Client: Which surface of my target, a DUF2846 domain-containing protein from Sphingomonadaceae, does this antibody Fv cover?

Target: MIRSVAAAALLIAVPVSAQDAVPTEAEGKIVIYRGGSVWGAGVACPVRYEGKEVVELGRGKFAEWSVAPGRYILTNKTASVEVNVAAGETRYVRCQIKTGFMSGRADLQIVDRASFEDVQGDLERKDIAAR

Starting Fv: VH: QVQLQQSGADLVRPGASVKLSCTASGFTSTSYIIHWVKQRPEQGLEWIGRIDLVDGSTKYAPKFQDKATLTADTSSNTAYLQLSSLTSEDTAVYYCGRISRHGSWGQGTTLTVSS VL: DIVMTQSQKLMSTSVGDRVSITCKASQIVYNYLAWYQQKPGQSPKPLIYLASRRNTGVPDRFTGSGSGTDFTLTINNVQSDDLADYFCLQFLNGTLTFGAGTKLELK

In silico complex, binder last:
């Protein structure tokens, strides 16, 4: 009768896989989007975190970025925004091309869920670049 | 609130072409994508494609790539669906619509293809 | 192509009942799923978008749930005005595919 040995073998295998993948806290999410305005259609909206590009958004695109809870400073060439994300929370960031004396510039704004949901049906989802 | 008004019913012969219209009106500055769908009796809804009223870009379902042409007149907020080489399989109600929290759909245009 | 499957073609119910209509996607569509109602001779009417959000003007007895591939539309306290066809659709990446529909009829 080898019931105990089989159970012990299963327990030995489990700790190895759990060590590499166990999250310490529930993830949050940052949704980044750019509406369909024709204003500045040729201007790209790169979004960076810690100097690395997370995504580049053209007109009518959005991306979903799963992140650990924490403080995120997102930047592009002309703007920055601070996003605080709690466990299980989704935060929404709009990239918008703004007018000025210079050529069009991409701005980053924290917006609410309703703002994204009002336009999401028109937007195309883009995969987040690997980090 | 955005309203979509479609062109009236049409009766056409096999082999002809037809152009259906969908005009958007009402209060919106952010809605720009118009979808077209086909519904035959006792058949489900089939997506034909969509057009961006702002820049004219399109996407088509593979089944309709050689059947349908989507165009737009931005100045009048009107989308057009042109169907070519009509057969009895094109007899259907055609809807235009928007996917959003405030989504709305046109009243439908009945197309009858009859010899 | 993403295929949307509604396994229930026809459901019979009574006024006041609770009804659940299911929809399954062939691939993950996250929460980019909508539910539509259609009565004979009428255009499709939006009910739910983003899997769980009611469209403007939709009564709270309609609720949507699920994510990924498995979705449910629940109608509480069914009214005679709710007797219609119900379609799910996915809108991931700006393209649409529809379920075949579920007809809700009165016993």
């Amino acid at each position: 009768m080898i019931r105990s040995v089989a159970a012990a073998a299963l327990l030995i295998a489990v700790p190895v896989s759990a060590q590499d993948a166990v999250p310490t806290e529930a993830e949050g999410k940052i949704v980044i989007y750019r509406g369909g305005s024709v204003w500045g259609a040729g201007v790209a909206c790169p979004v960076r975190y810690e100097g690395k590009e997370v995504v580049e958004l053209g007109r009518g695109k959005f991306a979903e970025w799963s992140v650990a809870p924490g403080r995120y400073i997102l930047t592009n060439k002309t703007a920055s925004v601070e996003v605080n994300v709690a466990a299980g929370e989704t935060r929404y960031v709009r990239c918008q091309i703004k007018t000025g004396f210079m050529s069009g510039r991409a701005d980053l704004q924290i917006v609410d869920r309703a703002s994204f949901e009002d336009v999401q049906g028109d937007l195309e989802r883009k995969d987040i670049a690997a980090r | 609130q955005v309203q979509l008004q479609q062109s009236g019913a049409d009766l056409v012969r096999p082999g002809a072409s037809v152009k259906l219209s969908c005009t958007a009106s009402g209060f919106t500055s952010t809605s720009y994508i118009i979808h077209w769908v086909k519904q035959r009796p006792e058949q489900g809804l089939e997506w034909i494609g969509r057009i961006d009223l702002v820049d004219g870009s399109t996407k088509y379902a593979p089944k309709f790539q050689d059947k349908a042409t989507l165009t737009a007149d931005t100045s009048s907020n009107t989308a057009y669906l042109q169907l070519s080489s009509l057969t009895s399989e094109d007899t259907a109600v055609y809807y235009c619509g928007r996917i959003s929290r405030h989504g709305s759909w046109g009243q439908g245009t009945t197309l009858t293809v009859s010899s | 192509d993403i295929v949307m499957t509604q396994s229930q073609k026809l459901m019979s119910t009574s006024v006041g009942d609770r009804v659940s209509i299911t929809c399954k996607a062939s691939q993950i569509v996250y929460n980019y799923l909508a539910w539509y109602q259609q009565k004979p001779g009428q255009s499709p009417k939006p009910l739910i978008y983003l899997a769980s959000r009611r469209n403007t003007g939709v009564p709270d007895r309609f609720t949507g749930s699920g994510s990924g591939t498995d979705f449910t539309l629940t109608i509480n306290n069914v009214q005679s005005d709710d007797l219609a066809d119900y379609f799910c659709l996915q809108f991931l990446n700006g393209t649409l595919t529809f379920g075949a529909g579920t007809k809700l009829e009165l016993k």

Consultant: An acidic helix spanning Glu117 to Asp122, the following loop through Arg125, and neighbours including Val38, Arg59 and Phe62. All structures and outcomes here are computed predictions, not measurements. Numbering is sequential along each chain, and residues not marked heavy-chain or light-chain are the target's. Each design is compared with the parent sequence, the best so far.

Client: Would you expect heavy-chain Lys59Val + light-chain Tyr32Phe + light-chain Arg53Lys to loosen the hold?

Consultant: Yes, the predicted hold loosens greatly. The original side chains pair with Glu124, hydrogen-bond to Glu64 and pair with Glu117, respectively. The variant has no reliable placement, so its contacts cannot show which edit matters.

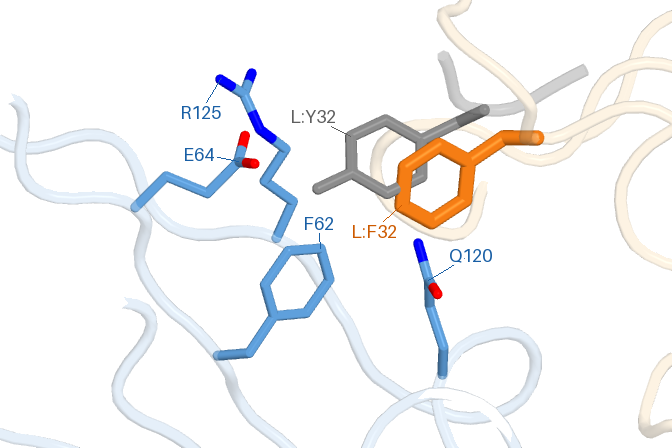
Light-chain Tyr32Phe near Phe62, Glu64, Gln120 and Arg125, with old side chain gray, new orange and target residues blue. In every panel, a dashed line is a polar contact in that particular model; the text counts only contacts that most of the models share.

Client: What is the expected outcome of heavy-chain Val54Arg + heavy-chain Lys59Met + light-chain Tyr32Lys?

Consultant: Probably much diminished binding, again without a trustworthy structure. Heavy-chain Val54 lies against Arg59 and light-chain Tyr32 against Arg125, so positive replacements may be repelled. Methionine also cannot form the salt bridge to Glu124.

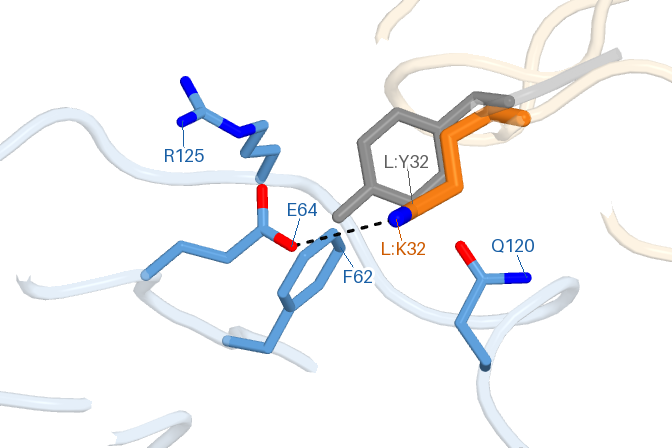
Light-chain Tyr32Lys with Phe62, Glu64, Gln120 and Arg125.

Client: Summarise the consequence of heavy-chain Ile99Leu + heavy-chain Ser100Gln + light-chain Gly94Asn.

Consultant: Enhanced predicted binding, making this the parent sequence. In CDR-H3, leucine gives up isoleucine's contact with Gly121, while glutamine hydrogen-bonds to Asp122. The CDR-L3 asparagine reaches where glycine did not, bonding to Asp122's backbone and touching Glu124. These polar contacts may outweigh lost bonds to Glu64 and Glu117.

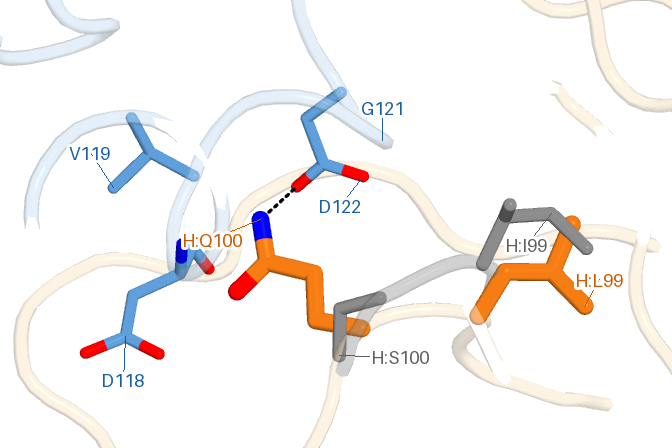
Heavy-chain Ser100Gln and Ile99Leu with Asp118, Val119, Gly121 and Asp122.

Client: Classify the effect on binding of heavy-chain Asp52Glu + heavy-chain Gln100Lys + light-chain Leu50Ile.

Consultant: Decreased, in the prediction. Glutamate keeps the salt bridge to Arg59, but lysine, despite its complementary charge, loses glutamine's bond to Asp122. Isoleucine touches Glu117 without reaching Gln120 as leucine does. Any of these may contribute.

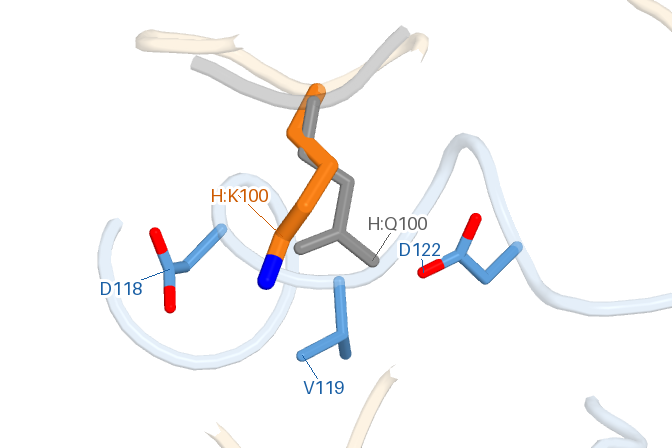
Heavy-chain Gln100Lys with Asp118, Val119 and Asp122.

Client: Does heavy-chain Thr30Tyr + heavy-chain Ile33Gln + light-chain Asn94Lys bind more or less avidly?

Consultant: Far less avidly, as modelled. Tyrosine preserves the Val119 contact, but the other two positions lose their hydrogen bonds to Asp122 while still touching it. Lysine lies against Glu124 without forming a salt bridge, suggesting that proximity cannot replace well-aligned bonds.

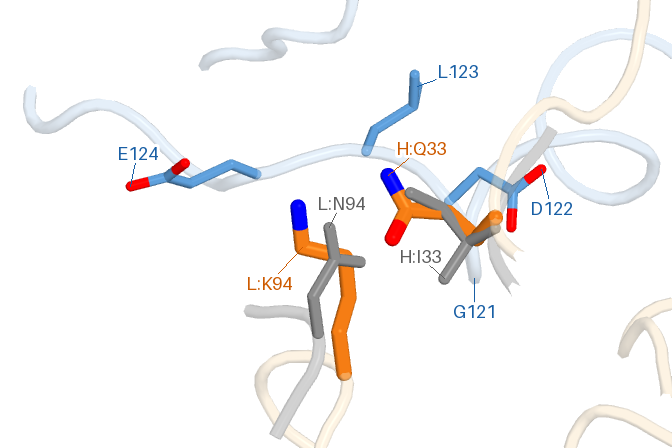
Light-chain Asn94Lys and heavy-chain Ile33Gln with Gly121, Asp122, Leu123 and Glu124.

Client: Should heavy-chain Gln100Pro + light-chain Tyr32Asn loosen the hold?

Consultant: Yes, it is predicted to loosen. Proline loses the Asp122 contact, and CDR-H1 backbone bonds to that residue disappear too. Asparagine only grazes Gln120 and seems too small to replace a ring resting on Phe62.

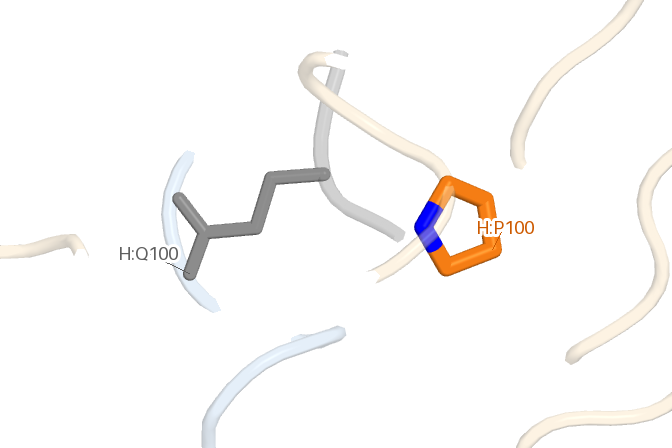
Heavy-chain Gln100Pro, with the old binder overlaid on the new pose and no target residue near enough to draw.

Client: What outcome is expected from heavy-chain Val54Leu + light-chain Asn94Lys?

Consultant: Probably much diminished binding. Leucine keeps valine's contact with Val38 but leaves Arg59. Lysine again forfeits the bond to Asp122's backbone, and heavy-chain Tyr32 loses its Asp122 bonds. That repetition casts suspicion on lysine, though it is never changed alone.

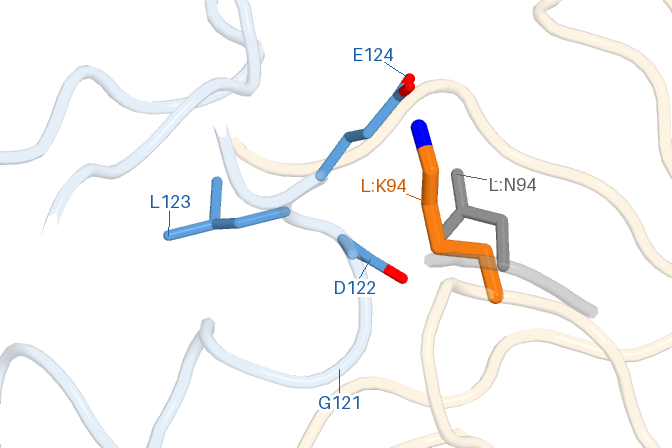
Light-chain Asn94Lys with Gly121, Asp122, Leu123 and Glu124.

Client: Sum up heavy-chain Ile33Phe + light-chain Leu50Lys.

Consultant: Greatly reduced predicted binding, with no dependable pose. Isoleucine sits against Asp122 and bonds to it through its backbone, so a ring might crowd it. Leucine lies along Glu117 and Gln120, and what lysine does there is unresolved.

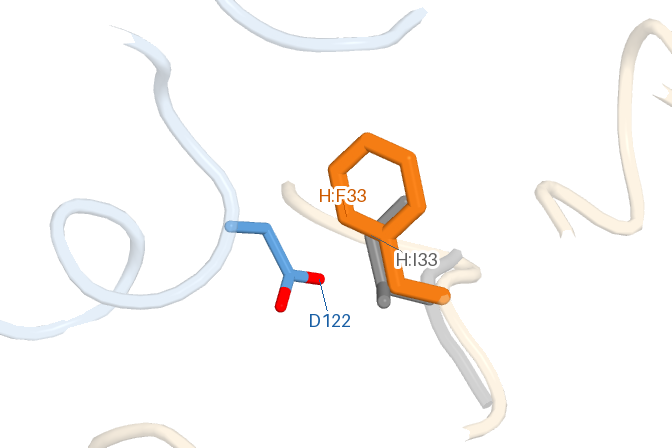
Heavy-chain Ile33Phe overlaid on the earlier design's pose, with Asp122.

Client: How would you classify heavy-chain Tyr32Pro + heavy-chain Gln100Ser + light-chain Tyr32Phe?

Consultant: Increased predicted binding, so this becomes the parent sequence. Proline still touches Asp122 but loses tyrosine's bonds to it, and serine loses glutamine's, while heavy-chain Ser31 gains one. Phenylalanine keeps the ring against Phe62 and Gln120. The contacts do not readily explain the gain.

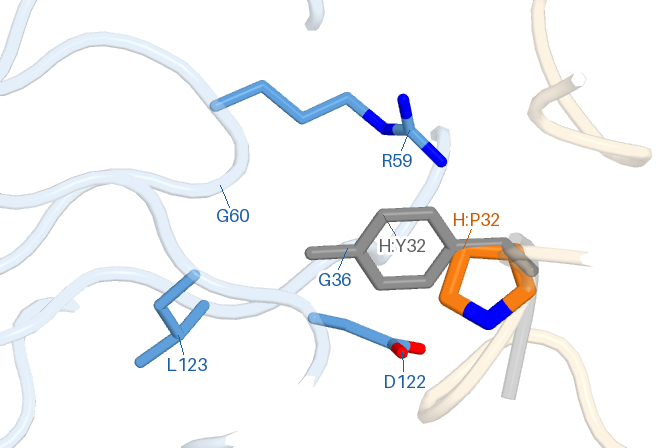
Heavy-chain Tyr32Pro with Gly36, Arg59, Gly60, Asp122 and Leu123.

Client: Does heavy-chain Pro32Tyr + heavy-chain Leu99Ser bind more or less avidly?

Consultant: More avidly, by prediction, and it is the new parent sequence. Tyrosine regains Gly36 and its Asp122 bonds, though heavy-chain Ser31 loses its own. Where leucine only brushed the helix, serine hydrogen-bonds to Gly121's backbone, which glycine leaves accessible to a small polar group. Either edit could be responsible.

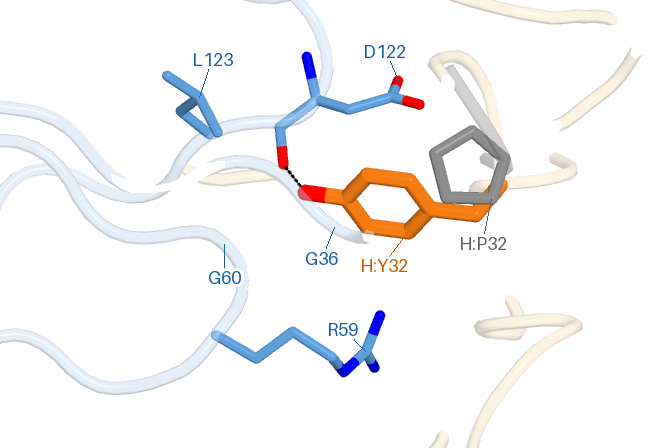
Heavy-chain Pro32Tyr with Gly36, Arg59, Gly60, Asp122 and Leu123.

Client: Would you expect heavy-chain Ser31Asp + light-chain Phe32Tyr to loosen the hold?

Consultant: Yes, sharply, in the model. Tyrosine keeps the ring contacts and adds a bond to Gln120's backbone. But aspartate puts negative charge beside Asp122, where serine was neutral, and heavy-chain Ile33 loses its bond there. Repulsion is the likelier cause.

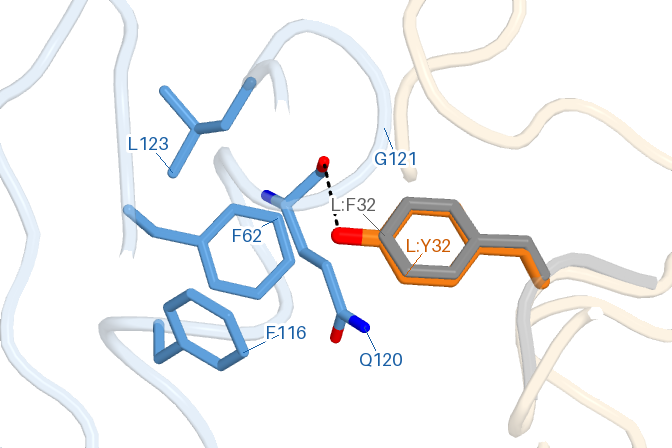
Light-chain Phe32Tyr with Phe62, Phe116, Gln120, Gly121 and Leu123.

Client: What is the expected outcome of heavy-chain Ile33Arg + light-chain Phe32Ser?

Consultant: Probably much diminished binding. Arginine bonds to the backbones of Gly60 and Asp122, but isoleucine's snug contact goes, as does heavy-chain Tyr32's grip on Asp122. Serine leaves Phe62 uncovered. The new bonds apparently do not compensate.

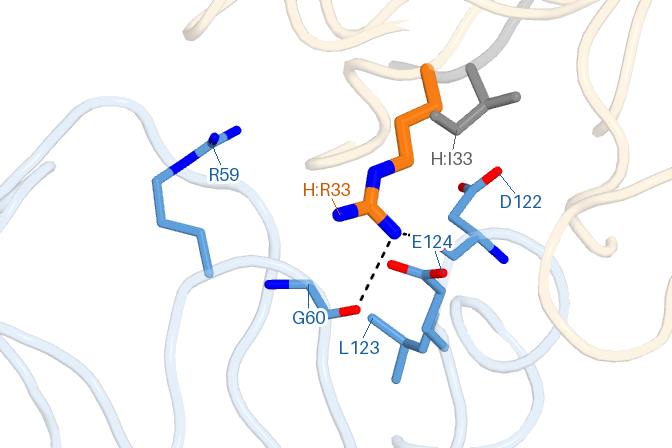
Heavy-chain Ile33Arg with Arg59, Gly60, Asp122, Leu123 and Glu124.

Client: Summarise the consequence of heavy-chain Thr30Met + heavy-chain Asp52Glu + heavy-chain Asp55Gly.

Consultant: Greatly reduced predicted binding. Methionine scarcely reaches Val119, which threonine rests on. Glutamate still pairs with Arg59, but glycine removes the other CDR-H2 salt bridge to it. Heavy-chain Tyr32 also loses its Asp122 bonds, which a new heavy-chain Arg98 salt bridge there seemingly cannot offset.

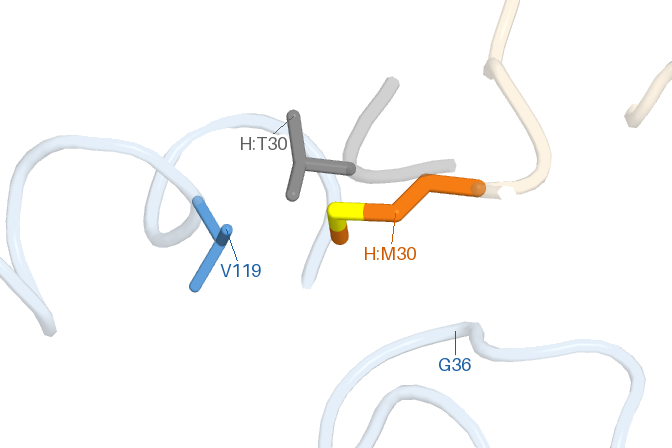
Heavy-chain Thr30Met with Gly36 and Val119.

Client: Classify the effect of light-chain Tyr30Phe + light-chain Asn31Tyr.

Consultant: Strongly decreased, as computed. Phenylalanine still lies against Arg125 but lacks the hydroxyl to bond with it. Tyrosine keeps asparagine's Gln120 bond and adds one to Glu64. Yet heavy-chain Ile33 and light-chain Tyr49 lose their bonds to Asp122 and Gly121, so the bulkier residue may shift the fit.

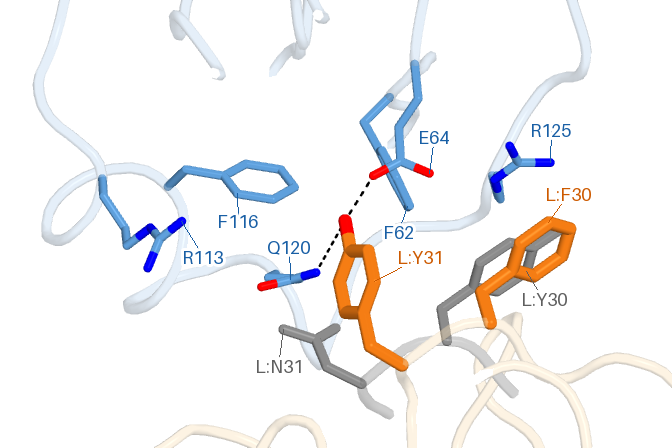
Light-chain Asn31Tyr and Tyr30Phe with Phe62, Glu64, Gln120 and Arg125.

Client: Does heavy-chain Arg101Asn + light-chain Phe32Ser + light-chain Tyr49His bind more or less avidly?

Consultant: Less avidly, in the prediction. Asparagine adds a hydrogen bond to Asp118, which arginine merely touches. However, serine abandons Phe62 and Gln120, and histidine loses the framework tyrosine's bond to Gly121's backbone. Those losses plausibly dominate.

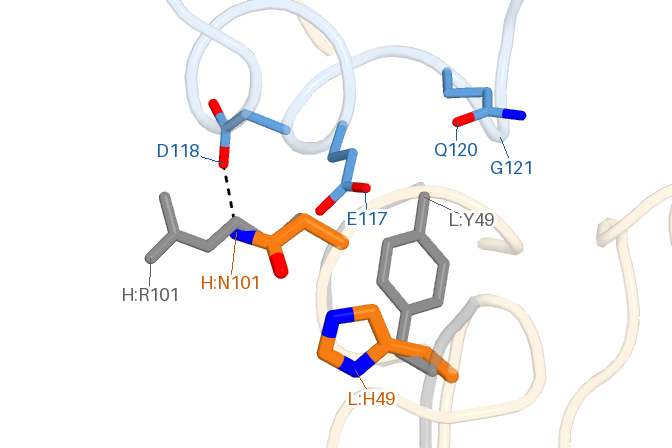
Heavy-chain Arg101Asn and light-chain Tyr49His with Glu117, Asp118, Gln120 and Gly121.

Client: Which design is best overall?

Consultant: The one left by heavy-chain Pro32Tyr + heavy-chain Leu99Ser. Relative to the start, it carries heavy-chain Ile99Ser + light-chain Tyr32Phe + light-chain Gly94Asn, and its predicted binding is far better, with a confidently modelled interface.

Final Fv: VH: QVQLQQSGADLVRPGASVKLSCTASGFTSTSYIIHWVKQRPEQGLEWIGRIDLVDGSTKYAPKFQDKATLTADTSSNTAYLQLSSLTSEDTAVYYCGRSSRHGSWGQGTTLTVSS VL: DIVMTQSQKLMSTSVGDRVSITCKASQIVYNFLAWYQQKPGQSPKPLIYLASRRNTGVPDRFTGSGSGTDFTLTINNVQSDDLADYFCLQFLNNTLTFGAGTKLELK

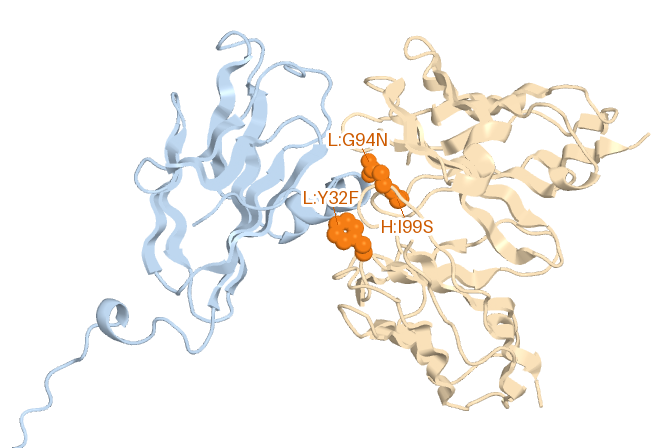
The final complex, target pale blue and binder pale orange, with side chains that differ from the start as orange spheres.

Client: What does this target want from a binder?

Consultant: The predictions favor neutral hydrogen-bonding partners around Gly121 and Asp122: heavy-chain Ser99, light-chain Tyr49 and light-chain Asn94, with heavy-chain Tyr32 and heavy-chain Ile33 contributing packing and backbone bonds. They favor an aromatic ring at light-chain 32 against Phe62 and Gln120, light-chain Tyr30 against Arg125, and compact heavy-chain Val54 beside Val38. Complementary charges surround these: heavy-chain Asp52 and heavy-chain Asp55 for Arg59, heavy-chain Arg50 and heavy-chain Lys59 for Glu124, and light-chain Arg53 for Glu117.

They disfavor an acid beside Asp122, lysine at light-chain 94, replacing heavy-chain Ile33, and losing the ring at light-chain 32. Since the edits come in groups, each preference remains an inference.